Nanobody mutations at a helix and loop site on RecX

A surface that mixes leucines and tryptophans with charged side chains, hydroxyls and loop backbone poses a chemical problem: a binder has to cover nonpolar groups while compensating any polar groups that it takes out of water. The site here was such a surface, on the regulatory protein RecX from a Chloroflexota bacterium. All structures were predicted, and each binding outcome was computed from the modelled interface rather than measured.

Target sequence, possibly one domain of the protein: MPAILSVRPTGSISTVNFDDGTSIRCTRDFIRRSNISRGQEIDPVFVDRLRDSAASDLARVQAERLNQRGRLSRREIAVRMQQAGIQEPHIGTALTELVERGELVDYHVALASTRRNLSRELSRNPDLTWSRFRSTHGRRLALRGFGARDSAQALKQAWTELTEASLARGR

Starting nanobody (VHH): QLQLVESGGGLVQAGGSLRLSCTASGSTLVMGWFRQGPGKEREFVAVINWDGSRIYYVDSVKGRFTISRDNAKNTLYLQMNSLKSEDTAVYYCAANIEERANTVYWGKGTRVTVSS

Predicted starting complex, target first:
Amino acid sequence: MPAILSVRPTGSISTVNFDDGTSIRCTRDFIRRSNISRGQEIDPVFVDRLRDSAASDLARVQAERLNQRGRLSRREIAVRMQQAGIQEPHIGTALTELVERGELVDYHVALASTRRNLSRELSRNPDLTWSRFRSTHGRRLALRGFGARDSAQALKQAWTELTEASLARGR
Amino acid sequence: QLQLVESGGGLVQAGGSLRLSCTASGSTLVMGWFRQGPGKEREFVAVINWDGSRIYYVDSVKGRFTISRDNAKNTLYLQMNSLKSEDTAVYYCAANIEERANTVYWGKGTRVTVSS
Repeated sequence: MPAILSVRPTGSISTVNFDDGTSIRCTRDFIRRSNISRGQEIDPVFVDRLRDSAASDLARVQAERLNQRGRLSRREIAVRMQQAGIQEPHIGTALTELVERGELVDYHVALASTRRNLSRELSRNPDLTWSRFRSTHGRRLALRGFGARDSAQALKQAWTELTEASLARGR
Repeated sequence: QLQLVESGGGLVQAGGSLRLSCTASGSTLVMGWFRQGPGKEREFVAVINWDGSRIYYVDSVKGRFTISRDNAKNTLYLQMNSLKSEDTAVYYCAANIEERANTVYWGKGTRVTVSS
């Protein structure tokens, strides 16, 4: 029977090590809820269920944390989760939940990014044209994984808003 | 060069109404109305974006003035109701085009006089 050898925290993630050389990555809260502690023996059949539950919980918590500031696209969050070793099925499920709850909306992220970049670009180049801004920033949005429709709408919206404010301030 | 031609100004009694128009020689992105009273600087009155989804007014005209546009005719409107003597000014149409958002084009103005 596999026995828990150690529980090693690394930031918000903990690694549960078994005496057979295998390990499970999970959240601190998952460890507490599941009554996991050093020295426990766990039936091998239940280790697989524990692993899947821990992975699902970790993916959910990490997706929420990465989305907290609203600065990353769905694709960017997924890539960061992959780089942290989170498995694809759990990544997809966690991100779909955020989208369904309205907490992750790529258009809103693209628009906020576009507003910030437009403000910065105009301060450096008051003669900035729509064609130049659309081309350069549109390329940046595409590289970040935003879709063409969301990118086009974000570019146009930010450009229009800024020009409205500029016109209104025209004295 | 974009050209803007205002019309509809005139003399009206306090409490009366006027409708100003401004025809643009081509497509515009944002359009607006400004006014300049005697001895005063030009001031913002109202602005409307391309599709009419965003409209802003100076506080002194809210509820009395309505800005609108007809993009098929390249025409901007200002319906002015409940006119007051302080609304007396030359009213200017302003616009920019999509490509050059930092360039504001101006009409020559139309005079509105509100008498007591």

Numbering ran sequentially along each chain, without an antibody scheme, and all mutations were in the binder. In the starting model, binder L29, V30, F34, V47, N96, A101 and V104 lay along the mostly helical target stretch from W159 to G170. Binder R54 and E98 formed salt bridges with target E164 and K156, respectively, while binder E99 and N102 hydrogen-bonded to the target segment from P126 to S131. This design was the current lead at the outset, and each mutant was made from the lead of the time and compared with it.

The first mutant combined I97T and N102R, and computed binding went down. Binder I97 had made no stable contact, whereas N102 had hydrogen-bonded to the backbone of target P126. The mutant could not be placed reliably on the target, so neither mutation could be singled out.

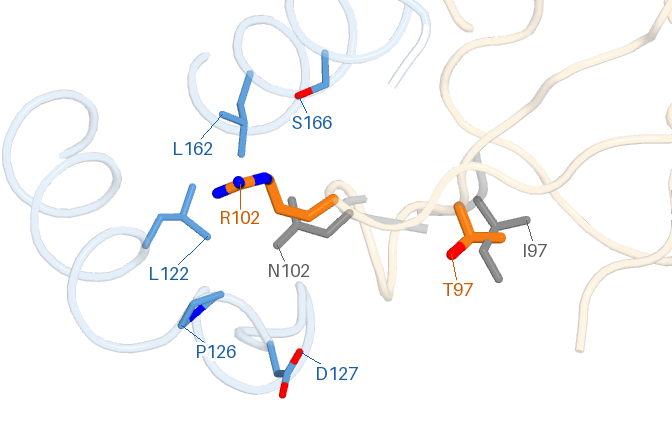
I97T and N102R near target L122, P126 and L162, with old side chains in gray, new ones in orange and target residues in blue. These views use one predicted model apiece and draw its polar contacts as dashes; a bond that most other predictions lack is treated as absent in the text.

With L29F, M31W and N102D together, predicted affinity decreased. Binder L29 had rested on target T163, M31 had only grazed target L167, and N102 had bonded to the target P126 backbone. Tryptophan needs much more room than methionine, and aspartate lacks the hydrogen-bond donor of asparagine, but there was no dependable pose to test either explanation.

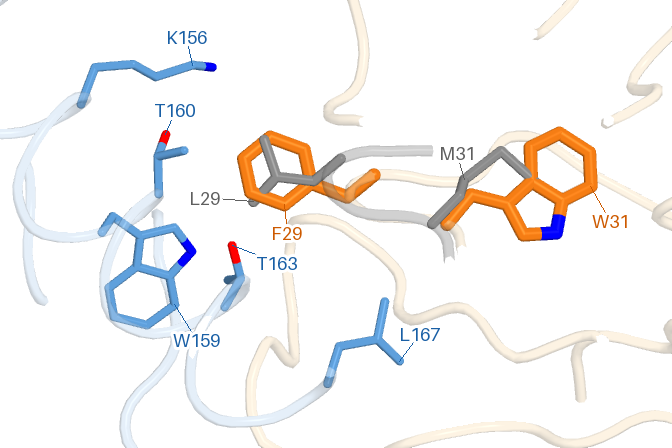
L29F and M31W beside target W159, T160, T163 and L167.

L29F alone was expected to enhance affinity. Leucine had touched target T163, while phenylalanine covered both T160 and T163, probably because its broad ring could span neighbouring turns of the helix. Binder R42 also gained a hydrogen bond to the backbone of target G170. This mutant became the current lead, which implicated M31W, N102D or both in the preceding loss.

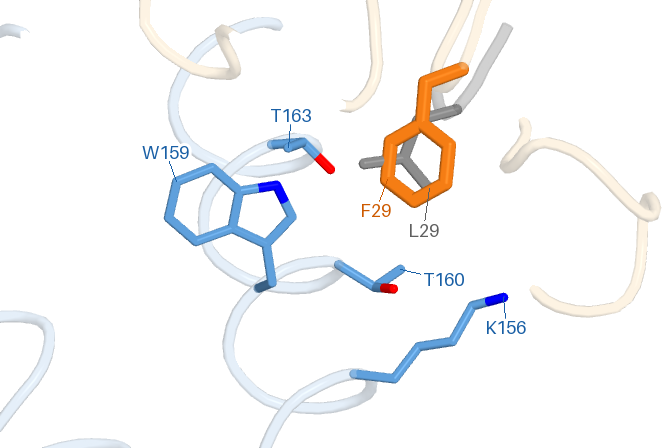
L29F with target K156, W159, T160 and T163.

Pairing F29L with N102R was predicted to be harmful. Leucine gave up target T160, and arginine exchanged the bond to target P126 for packing against target L122 and L162. Binder F34 also lost target A168, and binder R42 lost target G170. Undoing L29F could have accounted for the decline, leaving the arginine's own effect unclear.

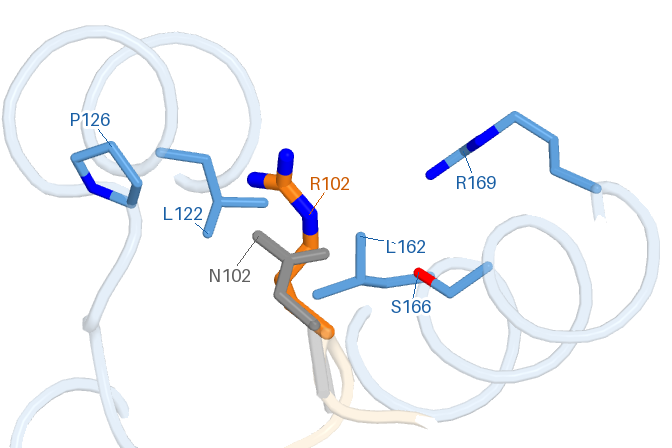
N102R among target L122, P126, L162 and S166.

Computed binding went down sharply for F29R, E99D and A101P. In the lead, binder F29 had covered the target threonines, E99 had hydrogen-bonded to target T129, W130 and S131, and A101 had nestled against target W159, L162 and T163, with its backbone bonded to target S166. All these patches were altered at once, and no credible complex emerged to show which mattered most.

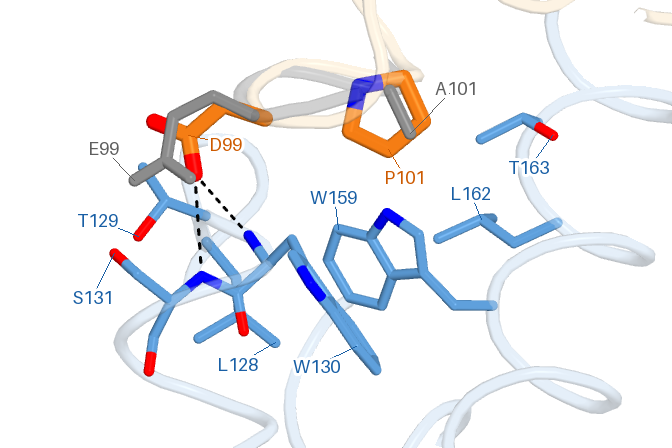
E99D and A101P near target T129, W130, S131 and W159.

When A101P was made by itself, predicted affinity decreased. Proline kept target W159 and T163 but lost L162 and the backbone bond to S166. Binder R100 and N102 picked up contacts with target T129 and S166, respectively, while binder F34, R42 and N96 lost interactions along the site. The rigid ring apparently shifted how the loop sat in this background.

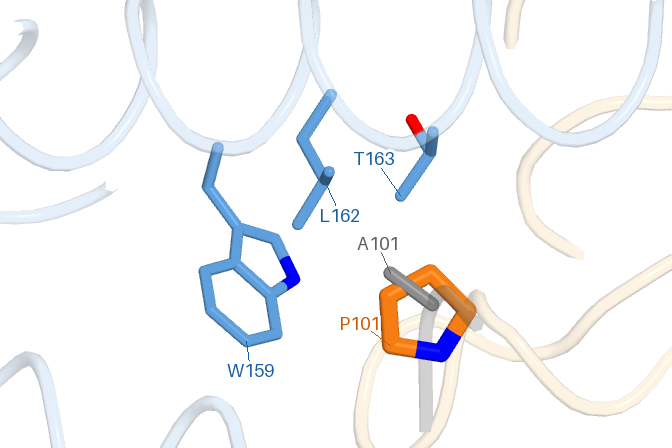
A101P against target W159, L162 and T163.

A mutant carrying F29Y, A94Y and A95G was expected to reduce affinity greatly. Binder F29 had lain on target T160 and T163, A94 had packed against target L167, and A95 had just brushed that leucine. Crowding by tyrosine at 94 or a looser backbone at 95 was plausible, but the mutant's placement was too uncertain to tell.

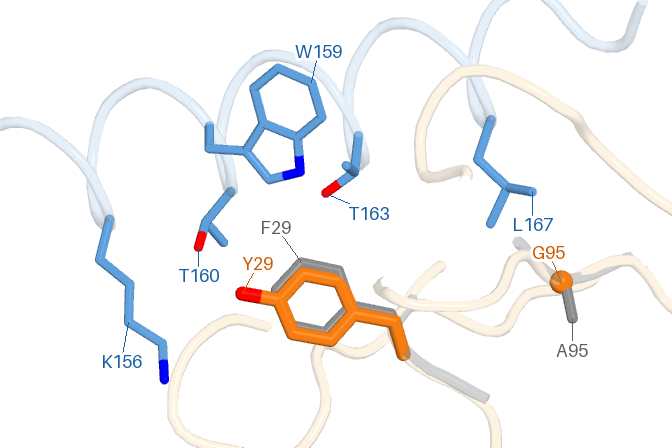
F29Y and A95G laid onto the earlier design's pose, with target T160, T163 and L167.

F29D with R54H was predicted to be very harmful. The pair removed the ring on target T160 and T163 and the arginine that formed a salt bridge with target E164. No trustworthy pose was obtained, although adding a negative charge and removing a positive one near a glutamate would probably be unfavourable.

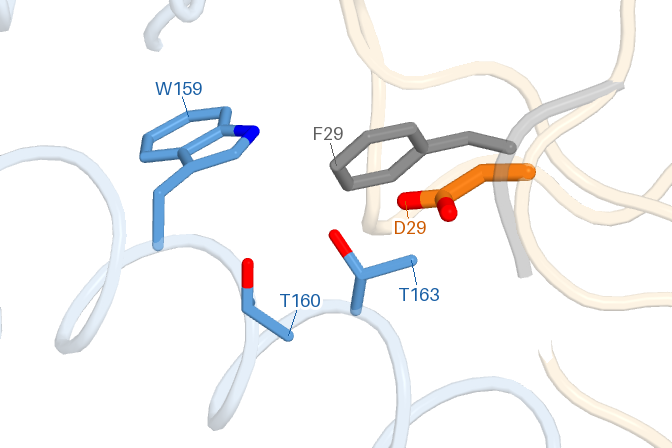
F29D facing target W159, T160 and T163.

After A95S and N102G, computed binding went down. Binder A95 had lightly touched target L167 and N102 had bonded to target P126, but neither replacement held a stable contact. Binder R42 and N96 also lost their hydrogen bonds to the target backbone, and binder A101 left target L162. Glycine may have loosened the loop, though its effect was not separated from the serine's.

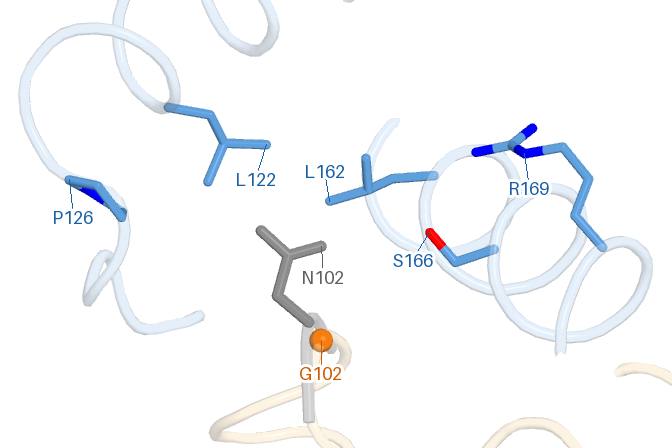
N102G near target L122, P126, L162 and S166.

Predicted affinity decreased steeply with F29N, G32V and V104M. Binder F29 had covered target T160 and T163, while G32 had skimmed target L167 and V104 had leaned on it. A small amide in place of the ring, or extra bulk around that leucine, might have spoiled the fit, but the model did not settle on a binding mode.

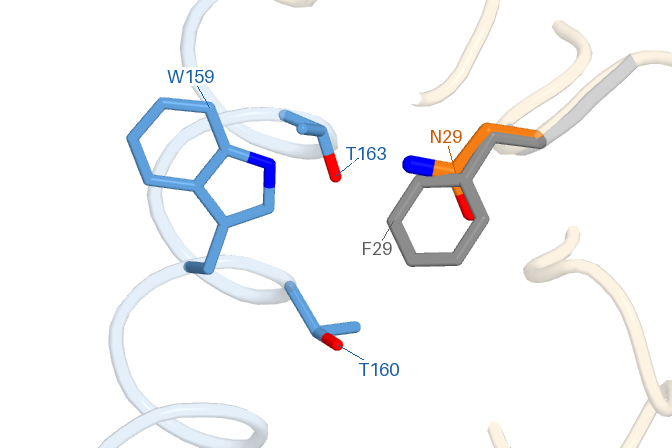
F29N laid onto the earlier design's pose, with target W159, T160 and T163.

The combination of F29L and V104W was expected to reduce affinity. It withdrew the ring that reached target T160 and put a large indole where valine had met target L167. No reliable pose resulted. Since the starting design had a defined pose with leucine at 29, the tryptophan was the likelier cause of that uncertainty.

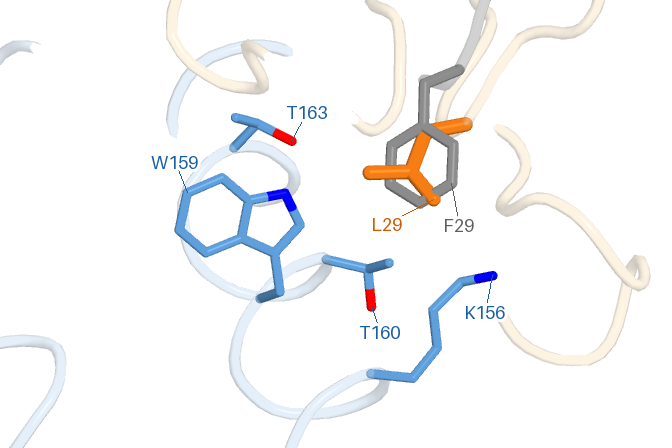
F29L alongside target K156, W159, T160 and T163.

The single mutation E99H was predicted to be strongly harmful. Glutamate had packed against target T129, hydrogen-bonded to T129 and S131, and paired its backbone with that of target W130. The histidine mutant could not be positioned with confidence. Its bulkier, mostly neutral ring probably could not reproduce the way a carboxylate accepts bonds from closely spaced hydroxyl and backbone groups.

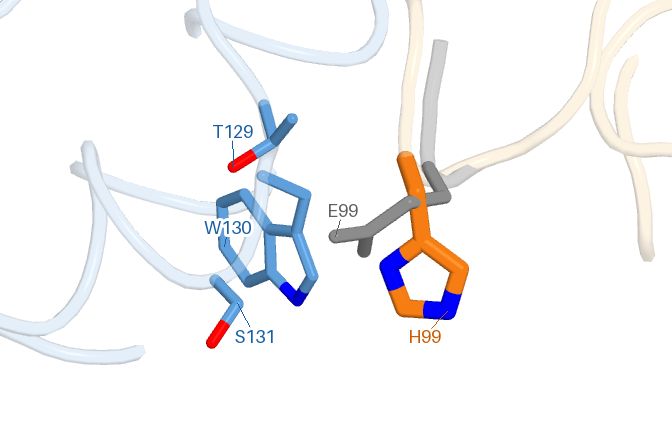
E99H at target T129, W130 and S131.

For R54N, E98V and A101K, computed binding went down by a wide margin. Binder R54 had paired with target E164, E98 had lain against target W130 with a backbone hydrogen bond to W159, and A101 had fitted against target W159, L162 and T163. Losing the salt bridge and forcing lysine into a largely nonpolar spot were both possible causes, unresolved without a believable pose.

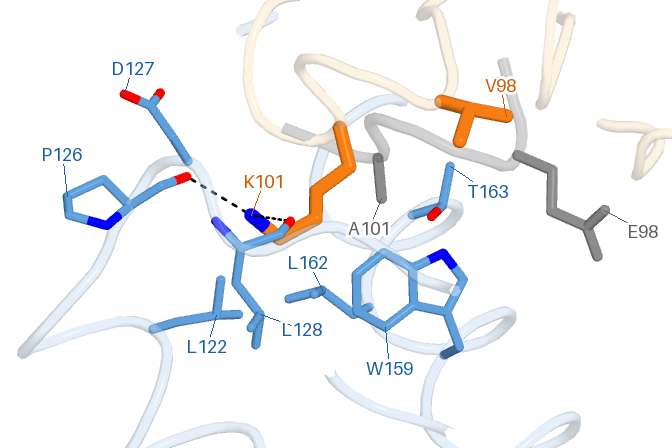
E98V and A101K near target L128, W159, L162 and T163.

With N96I and V104T, predicted affinity increased. Asparagine had hydrogen-bonded to the backbone of target T163, whereas isoleucine packed across target T163, S166 and L167. Threonine at 104 only grazed target L167 and R171, where valine had sat against L167, and binder A101 lost target T163. The wider nonpolar contact at 96 seemed the likelier source of the gain, although neither mutation was tested alone. Both joined F29 in the current lead.

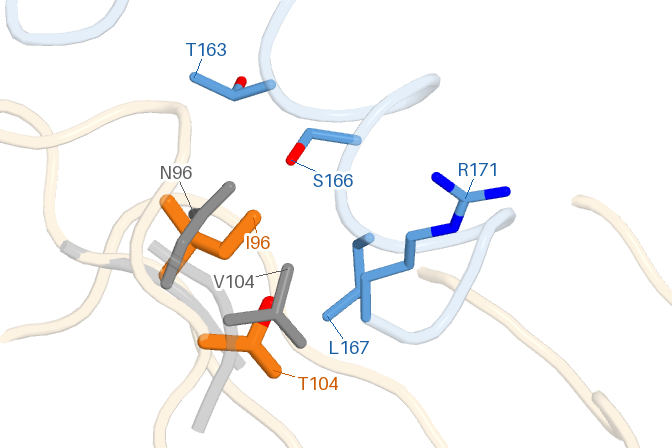
N96I and V104T with target T163, S166, L167 and R171.

Together, N49S, A101P and N102F were predicted to be helpful. Serine at 49, like asparagine, made only glancing contact with target T160 and E164. Phenylalanine at 102 traded the bond to target P126 for packing on target L122, L162 and S166, a leucine-rich patch suited to an aromatic ring, and binder F29 gained target W159. This time proline preserved alanine's contacts with target W159 and L162 and the backbone bond to S166, suggesting that its effect depended on its neighbours. The contributions could not be separated, and all three mutations were carried into the current lead.

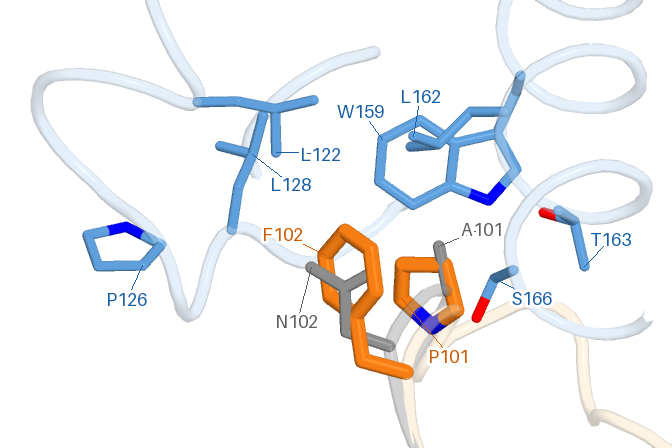
A101P and N102F among target L122, W159, L162 and S166.

E99N was expected to reduce affinity. Asparagine still touched target T129 and hydrogen-bonded to target S131 and the W130 backbone, but glutamate's hydrogen bond to T129 was gone. The shorter, neutral side chain appeared to be only a partial substitute, and E99 was retained.

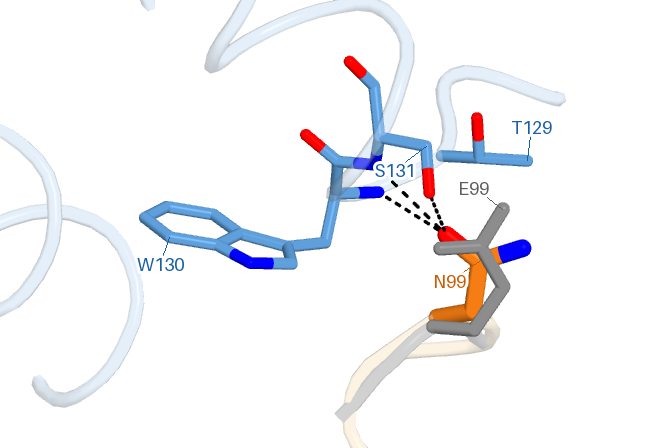
E99N beside target T129, W130 and S131.

The best design overall carried L29F, N49S, N96I, A101P, N102F and V104T. Its computed binding was far above that of the starting nanobody, and its interface was predicted with moderate confidence.

Final sequence: QLQLVESGGGLVQAGGSLRLSCTASGSTFVMGWFRQGPGKEREFVAVISWDGSRIYYVDSVKGRFTISRDNAKNTLYLQMNSLKSEDTAVYYCAAIIEERPFTTYWGKGTRVTVSS

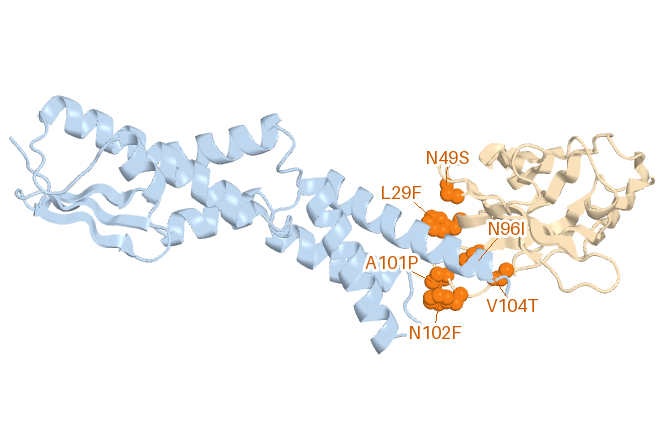
The whole final complex, with the target in pale blue, the binder in pale orange and side chains that differ from the start as orange spheres.

The predictions favoured a binder that covered the target helix with nonpolar side chains. Phenylalanine at binder position 29, over target T160 and T163, had the most direct support. Isoleucine at 96, against target T163, S166 and L167, and phenylalanine at 102, against target L122 and L162, were favoured within combinations. Position 101 suited a compact residue, either alanine or, in the final surroundings, proline. Binder V30, F34 and V47, which were never varied, completed the cover around target L167.

On the polar side, the predictions favoured glutamate at binder position 99, facing target T129 to S131, over asparagine and especially histidine. They also supported keeping binder R54 and E98 opposite target E164 and K156, though these were changed only alongside other mutations. The changes to avoid, on similarly mixed evidence, were polar or charged residues at binder position 29, lysine at 101, and added bulk at 31, 32, 94 or 104, close to target L167.